Design review: a nanobody against a DUF3006 domain-containing protein

The target is a DUF3006 domain-containing protein from Bacillota; the sequence may be one domain of it.

Target sequence: MHTGIIDRFENRFAIIEYKDGSTKVMKKTRLPSDAQIGDQLFFHDDHSITIDTMGTAQLKKEIDTLADDLFEE

Starting nanobody, the first template: QVQLVESGGGLVQAGGSLRLSCAASGSTFNIRMMGWYRQAPGKERELVAAIFLYGGTRYADSVKGRFTISRDNAKNTVYLQMNSLKPEDTAVYYCNFLKRVGYYAPPNYVNYWGKGTPVTVSS

A model of the two together, with the target as the first chain:
């Protein structure tokens, strides 16, 4: 099992970034139907793909912190 | 490496509108924020608008309700729609992308900047 992040969608494809900085292109139909840009994914040994809910929540927290830091009042 | 090129600046009368575009080339993976800064003569550069990885947007108080940031689905182009322009909006506008480096806490980011596009709002 390893992890990646949905970087973007292009037409019927998703571009996935792995922790080592490499990317892979795959069909959107391979992803959970509710997957969104920025979601972290688990790639299981049986070739199934699921959303890493805790990792995705941590990334959202990073983004919220970044936004608050950039736009401090 | 990302290269950013702005366009859409120019001279406009107060109350008018302009749409700025920022075209990105090169690898854009791991980008956390895409935004616009501006710098007026004699002033410090200020962050005006940003769009974040999940599509959330933030704006400086001075432009809220007048400016709108957006991006295309491929994240290649970022737009700034500027409405109800005021002379105080006169500045050079810079496109900025913020890329996450590494996976260790705390997060480290690298800035990418365009060359800037001048906007002049006449009274």
């Amino acid at each position: 099992m390893h992890t990646g992040i949905i970087d973007r969608f292009e037409n019927r494809f998703a571009i996935i970034e792995y922790k080592d900085g490499s990317t892979k292109v795959m069909k959107k139909t391979r992803l959970p139907s509710d997957a969104q840009i920025g979601d972290q994914l688990f790639f299981h040994d049986d070739h199934s793909i699921t959303i890493d809910t805790m990792g995705t929540a941590q990334l959202k927290k990073e983004i919220d912190t970044l936004a608050d830091d950039l736009f401090e009042e | 490496q990302v290269q950013l090129v702005e366009s859409g600046g120019g001279l406009v009368q107060a109350g008018g509108s302009l749409r700025l575009s920022c075209a990105a080339s090169g690898s854009t993976f791991n980008i956390r924020m895409m935004g616009w800064y501006r710098q007026a003569p004699g002033k410090e550069r200020e962050l005006v608008a940003a769009i974040f990885l999940y599509g959330g947007t933030r704006y400086a108080d001075s432009v809220k309700g007048r400016f709108t940031i957006s991006r295309d689905n491929a994240k290649n182009t970022v737009y700034l729609q500027m409405n109800s322009l005021k002379p105080e909006d006169t500045a050079v506008y810079y496109c900025n992308f913020l890329k996450r480096v590494g996976y260790y806490a705390p997060p480290n980011y690298v800035n990418y900047w365009g060359k800037g596009t001048p906007v002049t709002v006449s009274s």

Residues are counted sequentially along each chain. Every structure and every effect described below was computed by structure prediction, and none has been confirmed by experiment.

1. Mutations T28Q + F52W + R58M — predicted effect: strongly unfavorable for binding. The template stayed as it was. Thr28, in the first binding loop (CDR1), had made only slight contact with the target's Asp7 and Arg8. The two CDR2 residues had done more: Phe52 packed against Ile63, Leu66, Ala67 and Leu70 of the target, while Arg58 lay on Ala67 and Phe71 and formed a salt bridge with Asp68. The mutant could not be placed on the target with confidence, so its new contacts cannot be read. One plausible factor is that methionine, being uncharged, could not pair with Asp68, but the three mutations were not separated.

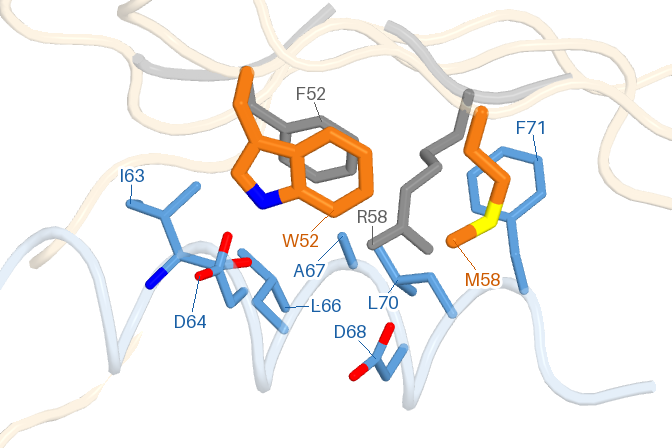
Close-up of F52W and R58M laid onto the earlier design's pose, with the old side chains in gray, the new ones in orange and target residues including Ile63, Leu66, Asp68 and Phe71 in blue. The close-ups each come from a single predicted structure, whose polar contacts are dashed; only those that persist from model to model count as bonds in the text.

2. For the R58F + Y103F mutant, binding to the target probably deteriorated, and the template was kept. Position 58 again lost the arginine that packed on the target's Ala67 and Phe71 and paired with Asp68. Tyr103, in CDR3, had packed on Lys19 of the target. No confident placement was predicted for this mutant either. Phenylalanine is large and hydrophobic but carries no charge, so the missing partner for Asp68 may have mattered; the pair alone does not show which mutation was responsible.

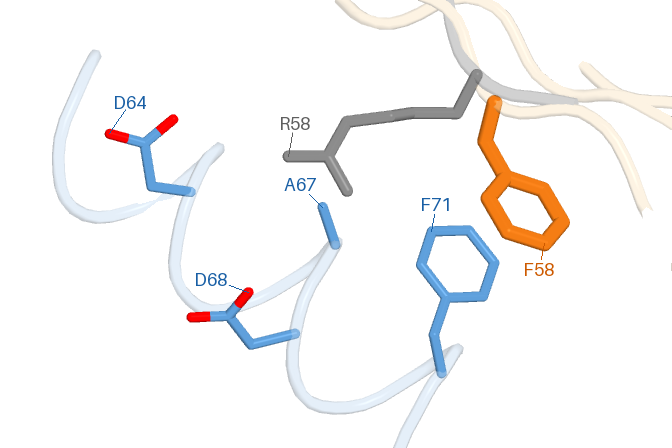
Close-up of R58F with the target's Asp64, Ala67, Asp68 and Phe71.

3. The complex between the target and the Y103F mutant was predicted to bind about as tightly as the template, which was retained. Phe103 still packed on the target's Lys19, as Tyr103 had. The two side chains differ only by a hydroxyl, and the aromatic ring was probably enough for this contact. Since this mutation alone changed little, R58F probably accounted for most of the loss in the preceding double mutant.

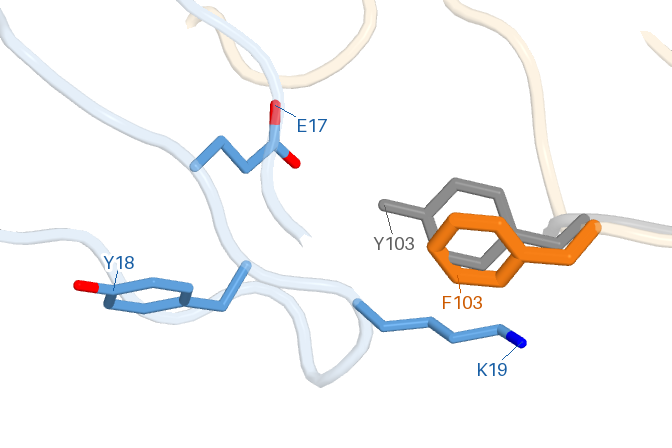
Close-up of Y103F with the target's Glu17, Tyr18 and Lys19.

4. Mutations S27W + Y104F — predicted effect: favorable for binding. Both were carried into a new template. Residue 27 sits in CDR1 and residue 104 in CDR3. Neither made a steady contact with the target before the change, and neither made one afterward. The contacts therefore do not explain the gain, and nothing here divides it between the two mutations.

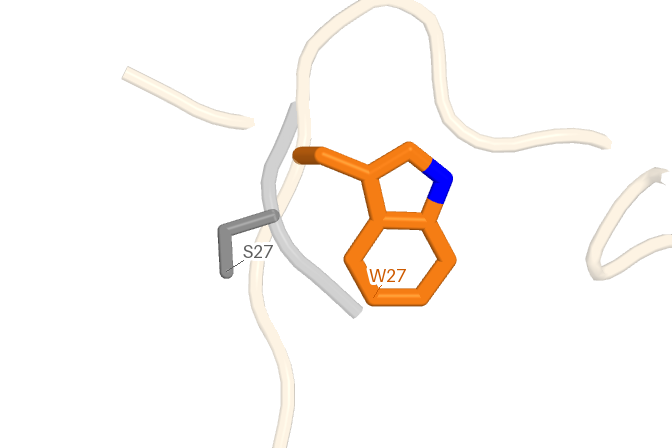
Close-up of S27W, with no target residue close enough to be drawn.

5. For the F29T + L53R + R100N mutant, binding to the target probably improved, and all three mutations entered the template. In CDR1, Phe29 had packed on the target's Ile15 and Thr23; Thr29 packed on Asp7 and Thr23 instead, and the backbone of neighboring Asn30 gained a hydrogen bond to Asp7. In CDR2, Leu53 had packed on Gly38 and Ile63; Arg53 kept the Gly38 contact and formed salt bridges with Asp7 and Glu17. In CDR3, Arg100 had packed on and paired with Glu62, whereas Asn100 made no steady contact. Hydrogen bonds from Tyr54, Tyr103 and Tyr109 were also lost. The new charge pairs at position 53 could have helped, but the gain belongs to the set, not to any one member.

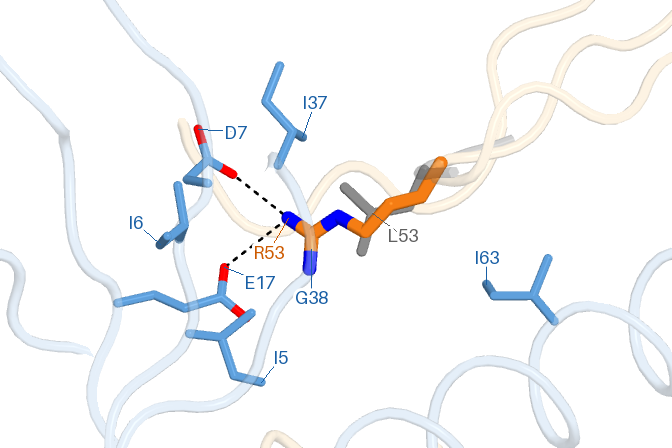
Close-up of L53R with target residues including Asp7, Glu17, Gly38 and Ile63.

6. The complex between the target and the Y54L + R58G + Y103R mutant was predicted to bind far less tightly than the template, which was unchanged. Tyr54, in CDR2, had packed on the target's Gly38, Leu59, Lys60 and Ile63 and hydrogen-bonded to the backbone of Gly38; Leu54 kept only Lys60 and Ile63. Gly58 lost the salt bridge with Asp68 and nearly all contact with Phe71. Tyr103 had packed on Lys19 and Gly21, but Arg103 held no steady contact. Removing so much side chain at positions 54 and 58 probably left the target's surface poorly covered, although the share of each mutation is unknown.

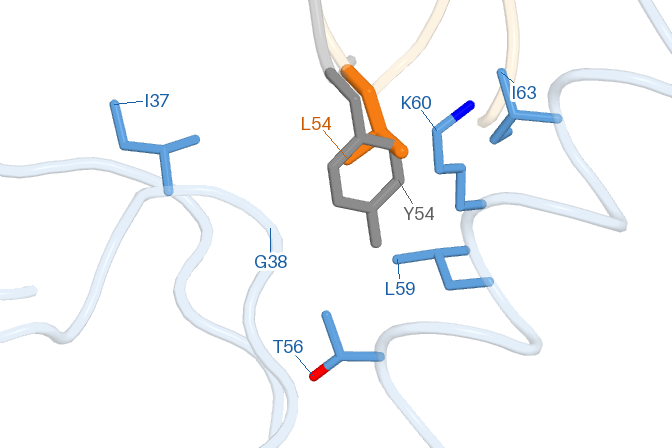
Close-up of Y54L with target residues including Gly38, Thr56, Leu59, Lys60 and Ile63.

7. Mutation Y54F — predicted effect: strongly unfavorable for binding. The template kept Tyr54. Phe54 still packed on the target's Gly38, Leu59, Lys60 and Ile63, but the side-chain hydrogen bond to the backbone of Gly38 was gone. Elsewhere, CDR1 lost backbone hydrogen bonds from Thr28 to Arg8 and from Asn30 to Asp7, while Arg32 and Tyr109 gained polar contacts with Glu62. The missing hydroxyl may have contributed in this template, but one hydrogen bond does not clearly account for so large a drop.

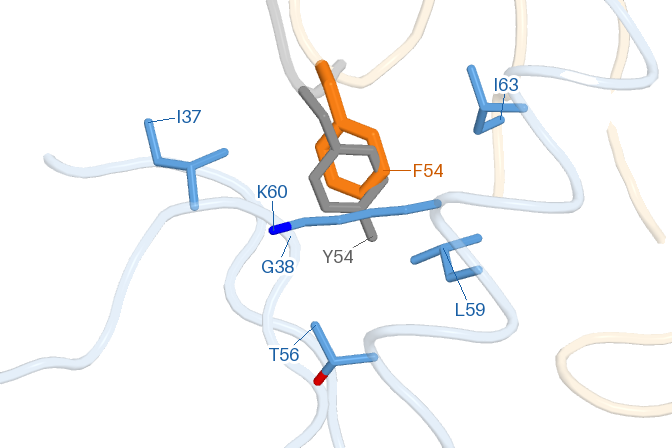
Close-up of Y54F with target residues including Gly38, Thr56, Leu59, Lys60 and Ile63.

8. For the R53L mutant, binding to the target probably improved, and leucine returned to position 53 in the new template. Arg53 had formed salt bridges with the target's Asp7 and Glu17 and packed on Gly38. Leu53 gave up both charge pairs but packed on Gly38, Leu59 and Ile63. Thr29 also gained a hydrogen bond to Glu17, and Tyr103 packed on Glu17, while Arg32 lost its salt bridge there. An aliphatic side chain probably suited Leu59 and Ile63 better than a charged one. It also appears that the earlier gain with L53R did not depend on keeping arginine at this position.

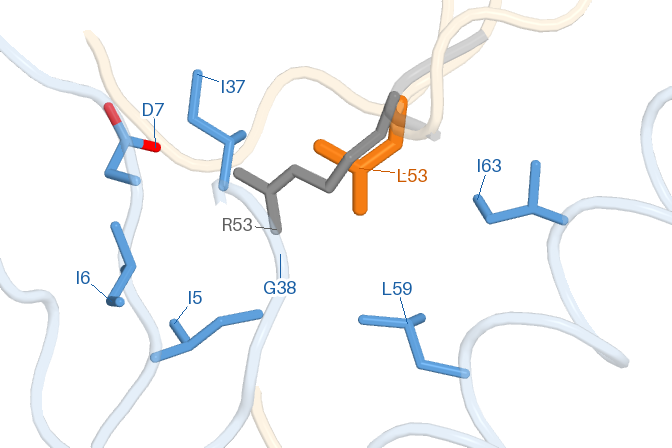
Close-up of R53L with target residues including Asp7, Gly38, Leu59 and Ile63.

9. The complex between the target and the F52A + Y54R mutant was predicted to bind far less tightly than the template, so neither mutation was kept. Phe52 had packed on the target's Ile63, Leu66, Ala67 and Leu70. Beside it in CDR2, Tyr54 had covered Gly38, Leu59, Lys60 and Ile63 and hydrogen-bonded to the backbone of Gly38. The mutant had no confident placement. Alanine is much smaller than phenylalanine and probably could not fill the same hydrophobic contact, but the effect of Y54R was not isolated.

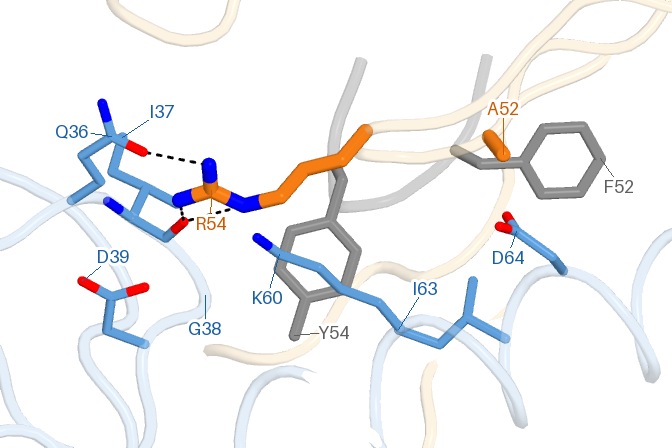
Close-up of F52A and Y54R with target residues including Gly38, Lys60, Ile63 and Asp64.

10. Mutations R58Y + Y59Q — predicted effect: strongly unfavorable for binding. The template was retained. Arg58 had packed on the target's Ala67 and Phe71 and paired with Asp68, while Tyr59, next to it in CDR2, had made only slight contact with Phe71. Neither new side chain could be placed with confidence. Tyrosine offers an aromatic ring for packing but no positive charge for Asp68, which may explain part of the loss; Y59Q could have added to it.

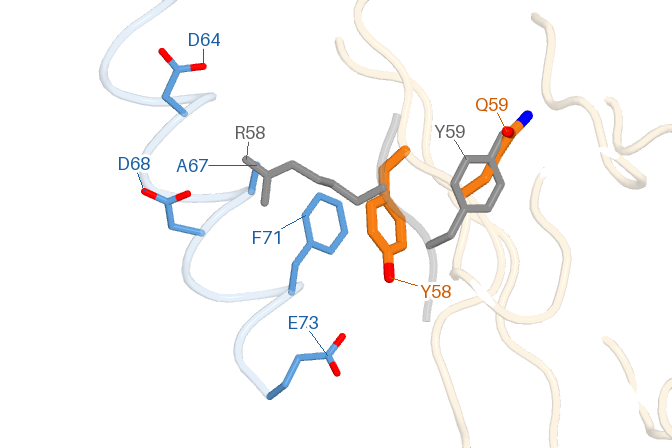
Close-up of R58Y and Y59Q with the target's Asp64, Ala67, Asp68, Phe71 and Glu73.

11. For the R32E + M33Y + Y103R mutant, binding to the target probably deteriorated sharply, and the template did not change. In CDR1, Arg32 had packed on the target's Ile63 and Met33 on Leu70. In CDR3, Tyr103 had packed on Glu17 and Gly21. The mutant again lacked a confident placement. Glutamate at position 32 put a negative charge in a region where arginine had earlier paired with acidic target residues, a possible source of repulsion. The three effects remain entangled.

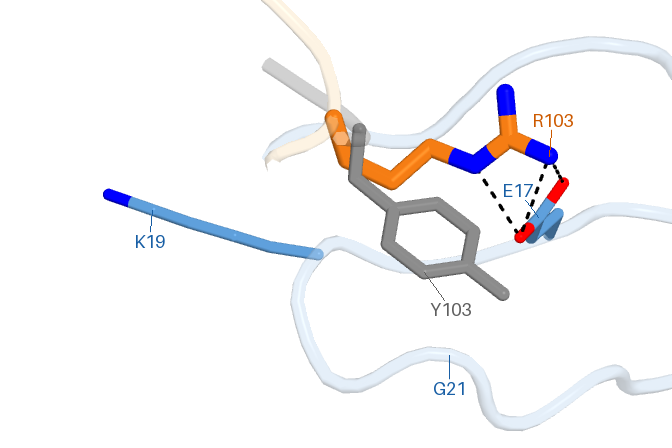
Close-up of Y103R with the target's Glu17, Lys19 and Gly21.

12. The complex between the target and the A50R mutant was predicted to bind far less tightly than the template, which kept Ala50. This small residue, at the start of CDR2, had packed on the target's Phe71. No confident placement was found for the mutant. Because this was a single change, the loss can be assigned to it: a long, charged arginine was probably too large, and too polar, for a place where alanine met an aromatic ring.

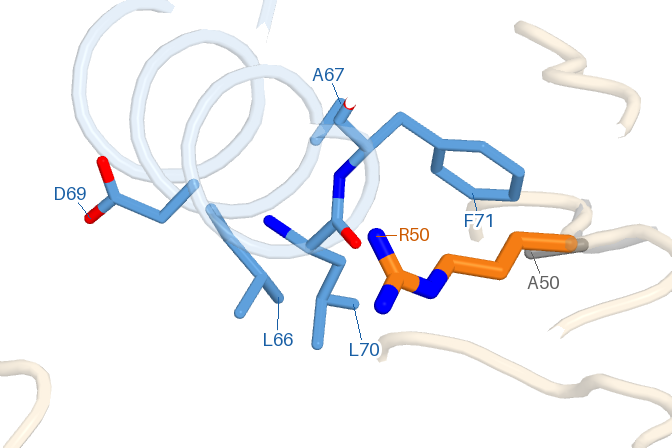
Close-up of A50R laid onto the earlier design's pose, with the target's Leu66, Ala67, Asp69, Leu70 and Phe71.

13. Mutation T29S — predicted effect: about neutral for binding. The template kept Thr29. In CDR1, Thr29 had packed on the target's Asp7 and hydrogen-bonded to Glu17; Ser29 kept the hydrogen bond but lost the packing. Several contacts shifted elsewhere, including a new salt bridge from Arg32 to Glu62 and the loss of Met33's contact with Leu70. The hydroxyl shared by serine and threonine probably preserved the main polar role, and the extra methyl group seemed to matter little.

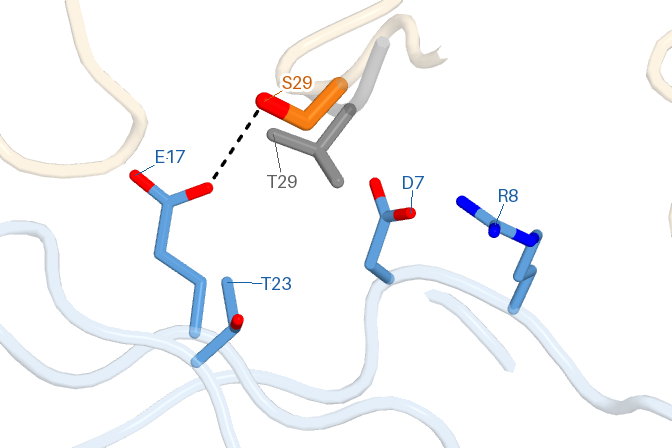
Close-up of T29S with the target's Asp7, Arg8, Glu17 and Thr23.

14. For the R58N mutant, binding to the target probably deteriorated sharply, and Arg58 stayed in the template. Asn58 still packed on the target's Phe71 but lost the contact with Ala67 and the salt bridge with Asp68. New contacts from Pro107 and Tyr109 to Glu62 did not make up for this. As a single mutation, it isolated the cost of losing arginine: a shorter, neutral side chain was polar but could not supply the charge or the same reach.

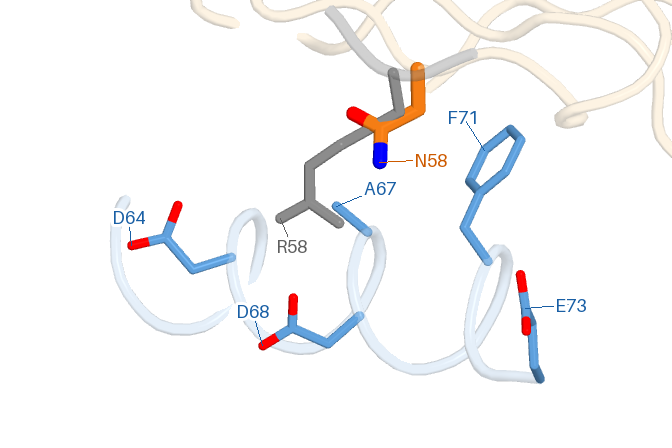
Close-up of R58N with the target's Asp64, Ala67, Asp68, Phe71 and Glu73.

15. The complex between the target and the F52I + L53Y + Y59F mutant was predicted to bind less tightly than the template, and none of the three CDR2 mutations was kept. Ile52 packed on the target's Ile63 and Ala67 but lost Phe52's contacts with Leu66 and Leu70. Tyr53 kept Leu53's packing on Gly38, Leu59 and Ile63 and added a hydrogen bond to the backbone of Lys60. Phe59, like Tyr59, made only slight contact with Phe71. Tyr54 moved its hydrogen bond from Gly38 to Asp64. The smaller isoleucine probably covered less of the hydrophobic surface, though the other changes may have contributed.

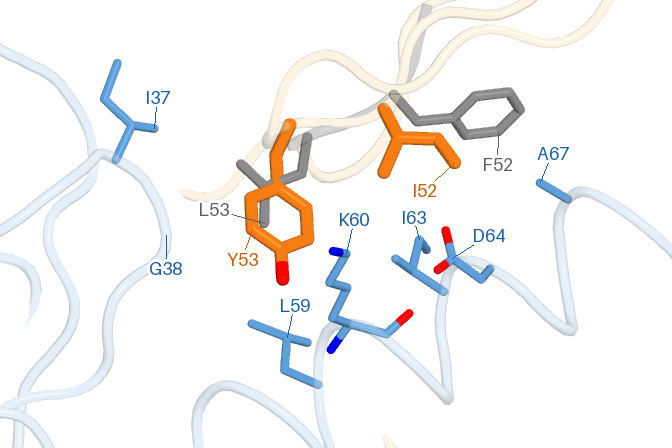
Close-up of F52I and L53Y with target residues including Gly38, Leu59, Lys60, Ile63 and Ala67.

16. Mutations R32L + Y54F — predicted effect: favorable for binding. Both entered the template. In CDR1, Arg32 had packed only on the target's Ile63, while Leu32 packed on Ile63 and Leu66. In CDR2, Phe54 lost Tyr54's hydrogen bond to the backbone of Gly38 but kept the packing on Gly38, Leu59, Lys60 and Ile63 and added Thr56. Backbone hydrogen bonds also formed between Asn73 and Ala74 of the nanobody framework and Phe9 of the target. Leucine probably suited this hydrophobic patch better than arginine. Y54F had been costly alone in an earlier template, so its effect seems to depend on its surroundings; its share here is unknown.

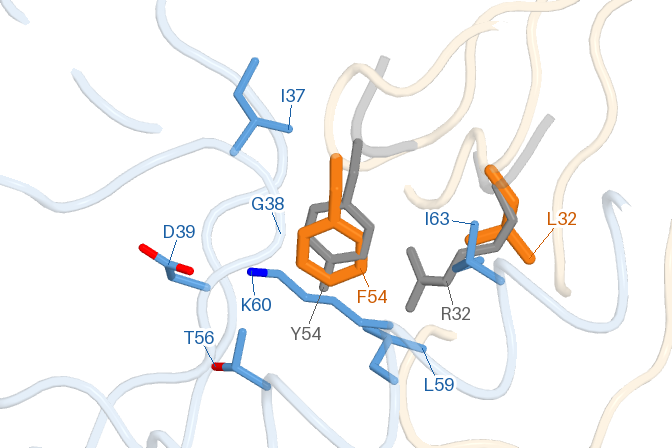
Close-up of R32L and Y54F with target residues including Gly38, Thr56, Leu59, Lys60 and Ile63.

17. For the T29N mutant, binding to the target probably persisted about unchanged, and the template kept Thr29. Asn29 still packed on the target's Asp7, but it exchanged the hydrogen bond to Glu17 for hydrogen bonds to Arg8 and Thr23. Asparagine is also small and polar, so it could probably satisfy this part of the surface through different partners.

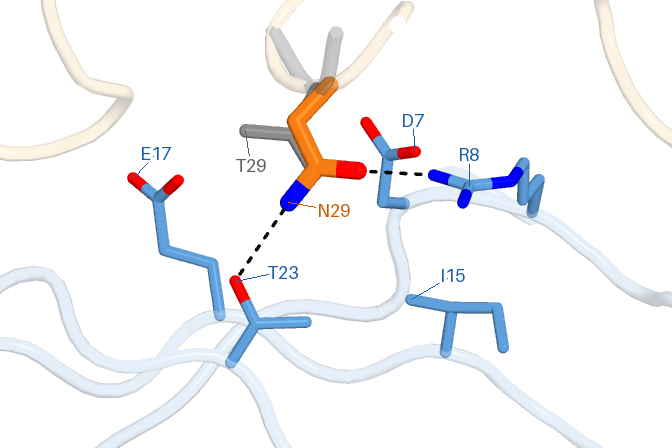
Close-up of T29N with the target's Asp7, Arg8, Ile15, Glu17 and Thr23.

The best design overall was the R32L + Y54F mutant. Relative to the starting nanobody it carried S27W, F29T, R32L, Y54F, R100N and Y104F, with Leu53 restored, and it was predicted to bind far more tightly than the start.

Final nanobody: QVQLVESGGGLVQAGGSLRLSCAASGWTTNILMMGWYRQAPGKERELVAAIFLFGGTRYADSVKGRFTISRDNAKNTVYLQMNSLKPEDTAVYYCNFLKNVGYFAPPNYVNYWGKGTPVTVSS

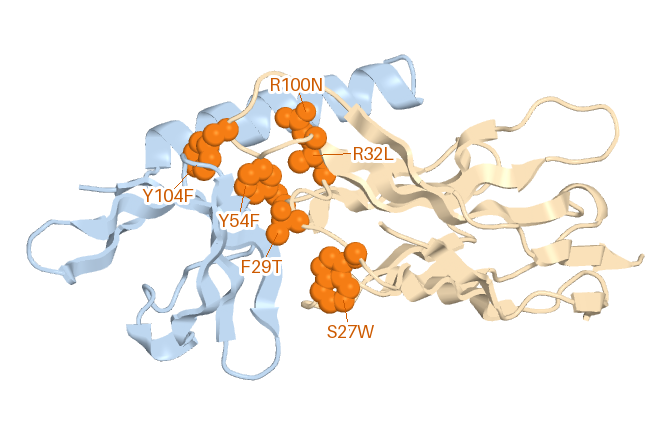
The whole final complex, with the target in pale blue, the nanobody in pale orange and the side chains that differ from the start as orange spheres.

What this target wants from a binder

The predictions favored a hydrophobic center with a few well-placed polar and charged contacts around it. The target's Leu59, Ile63, Leu66, Ala67, Leu70 and Phe71 formed that center. Phe52 and Leu53 served it well. Tryptophan, alanine and isoleucine at 52 appeared only in losing combinations, so the preference for phenylalanine is likely but not isolated. At 53, leucine beat arginine in a direct comparison. Position 54 favored an aromatic residue, but whether tyrosine or phenylalanine was better depended on the template. Leu32 looked favorable, though it was tested only alongside Y54F.

Arg58 was the clearest charged requirement. It packed on Ala67 and Phe71 and paired with Asp68, and in the final model also with Glu73. Every replacement tried came with a loss, and asparagine failed alone. Position 50 should stay small, since arginine there was strongly unfavorable.

Near Asp7 and Glu17, position 29 accepted threonine, serine or asparagine about equally, which points to a small polar side chain. Lys75 paired with Asp7 in the final model but was never varied. Position 103 tolerated tyrosine or phenylalanine; arginine appeared there only in losing combinations. Trp27 and Phe104 arrived together and Asn100 came with other changes, so their separate values remain open.

The predictions therefore favor keeping Arg58, Ala50 and the hydrophobic CDR2 surface intact, and testing the unresolved pairs one mutation at a time.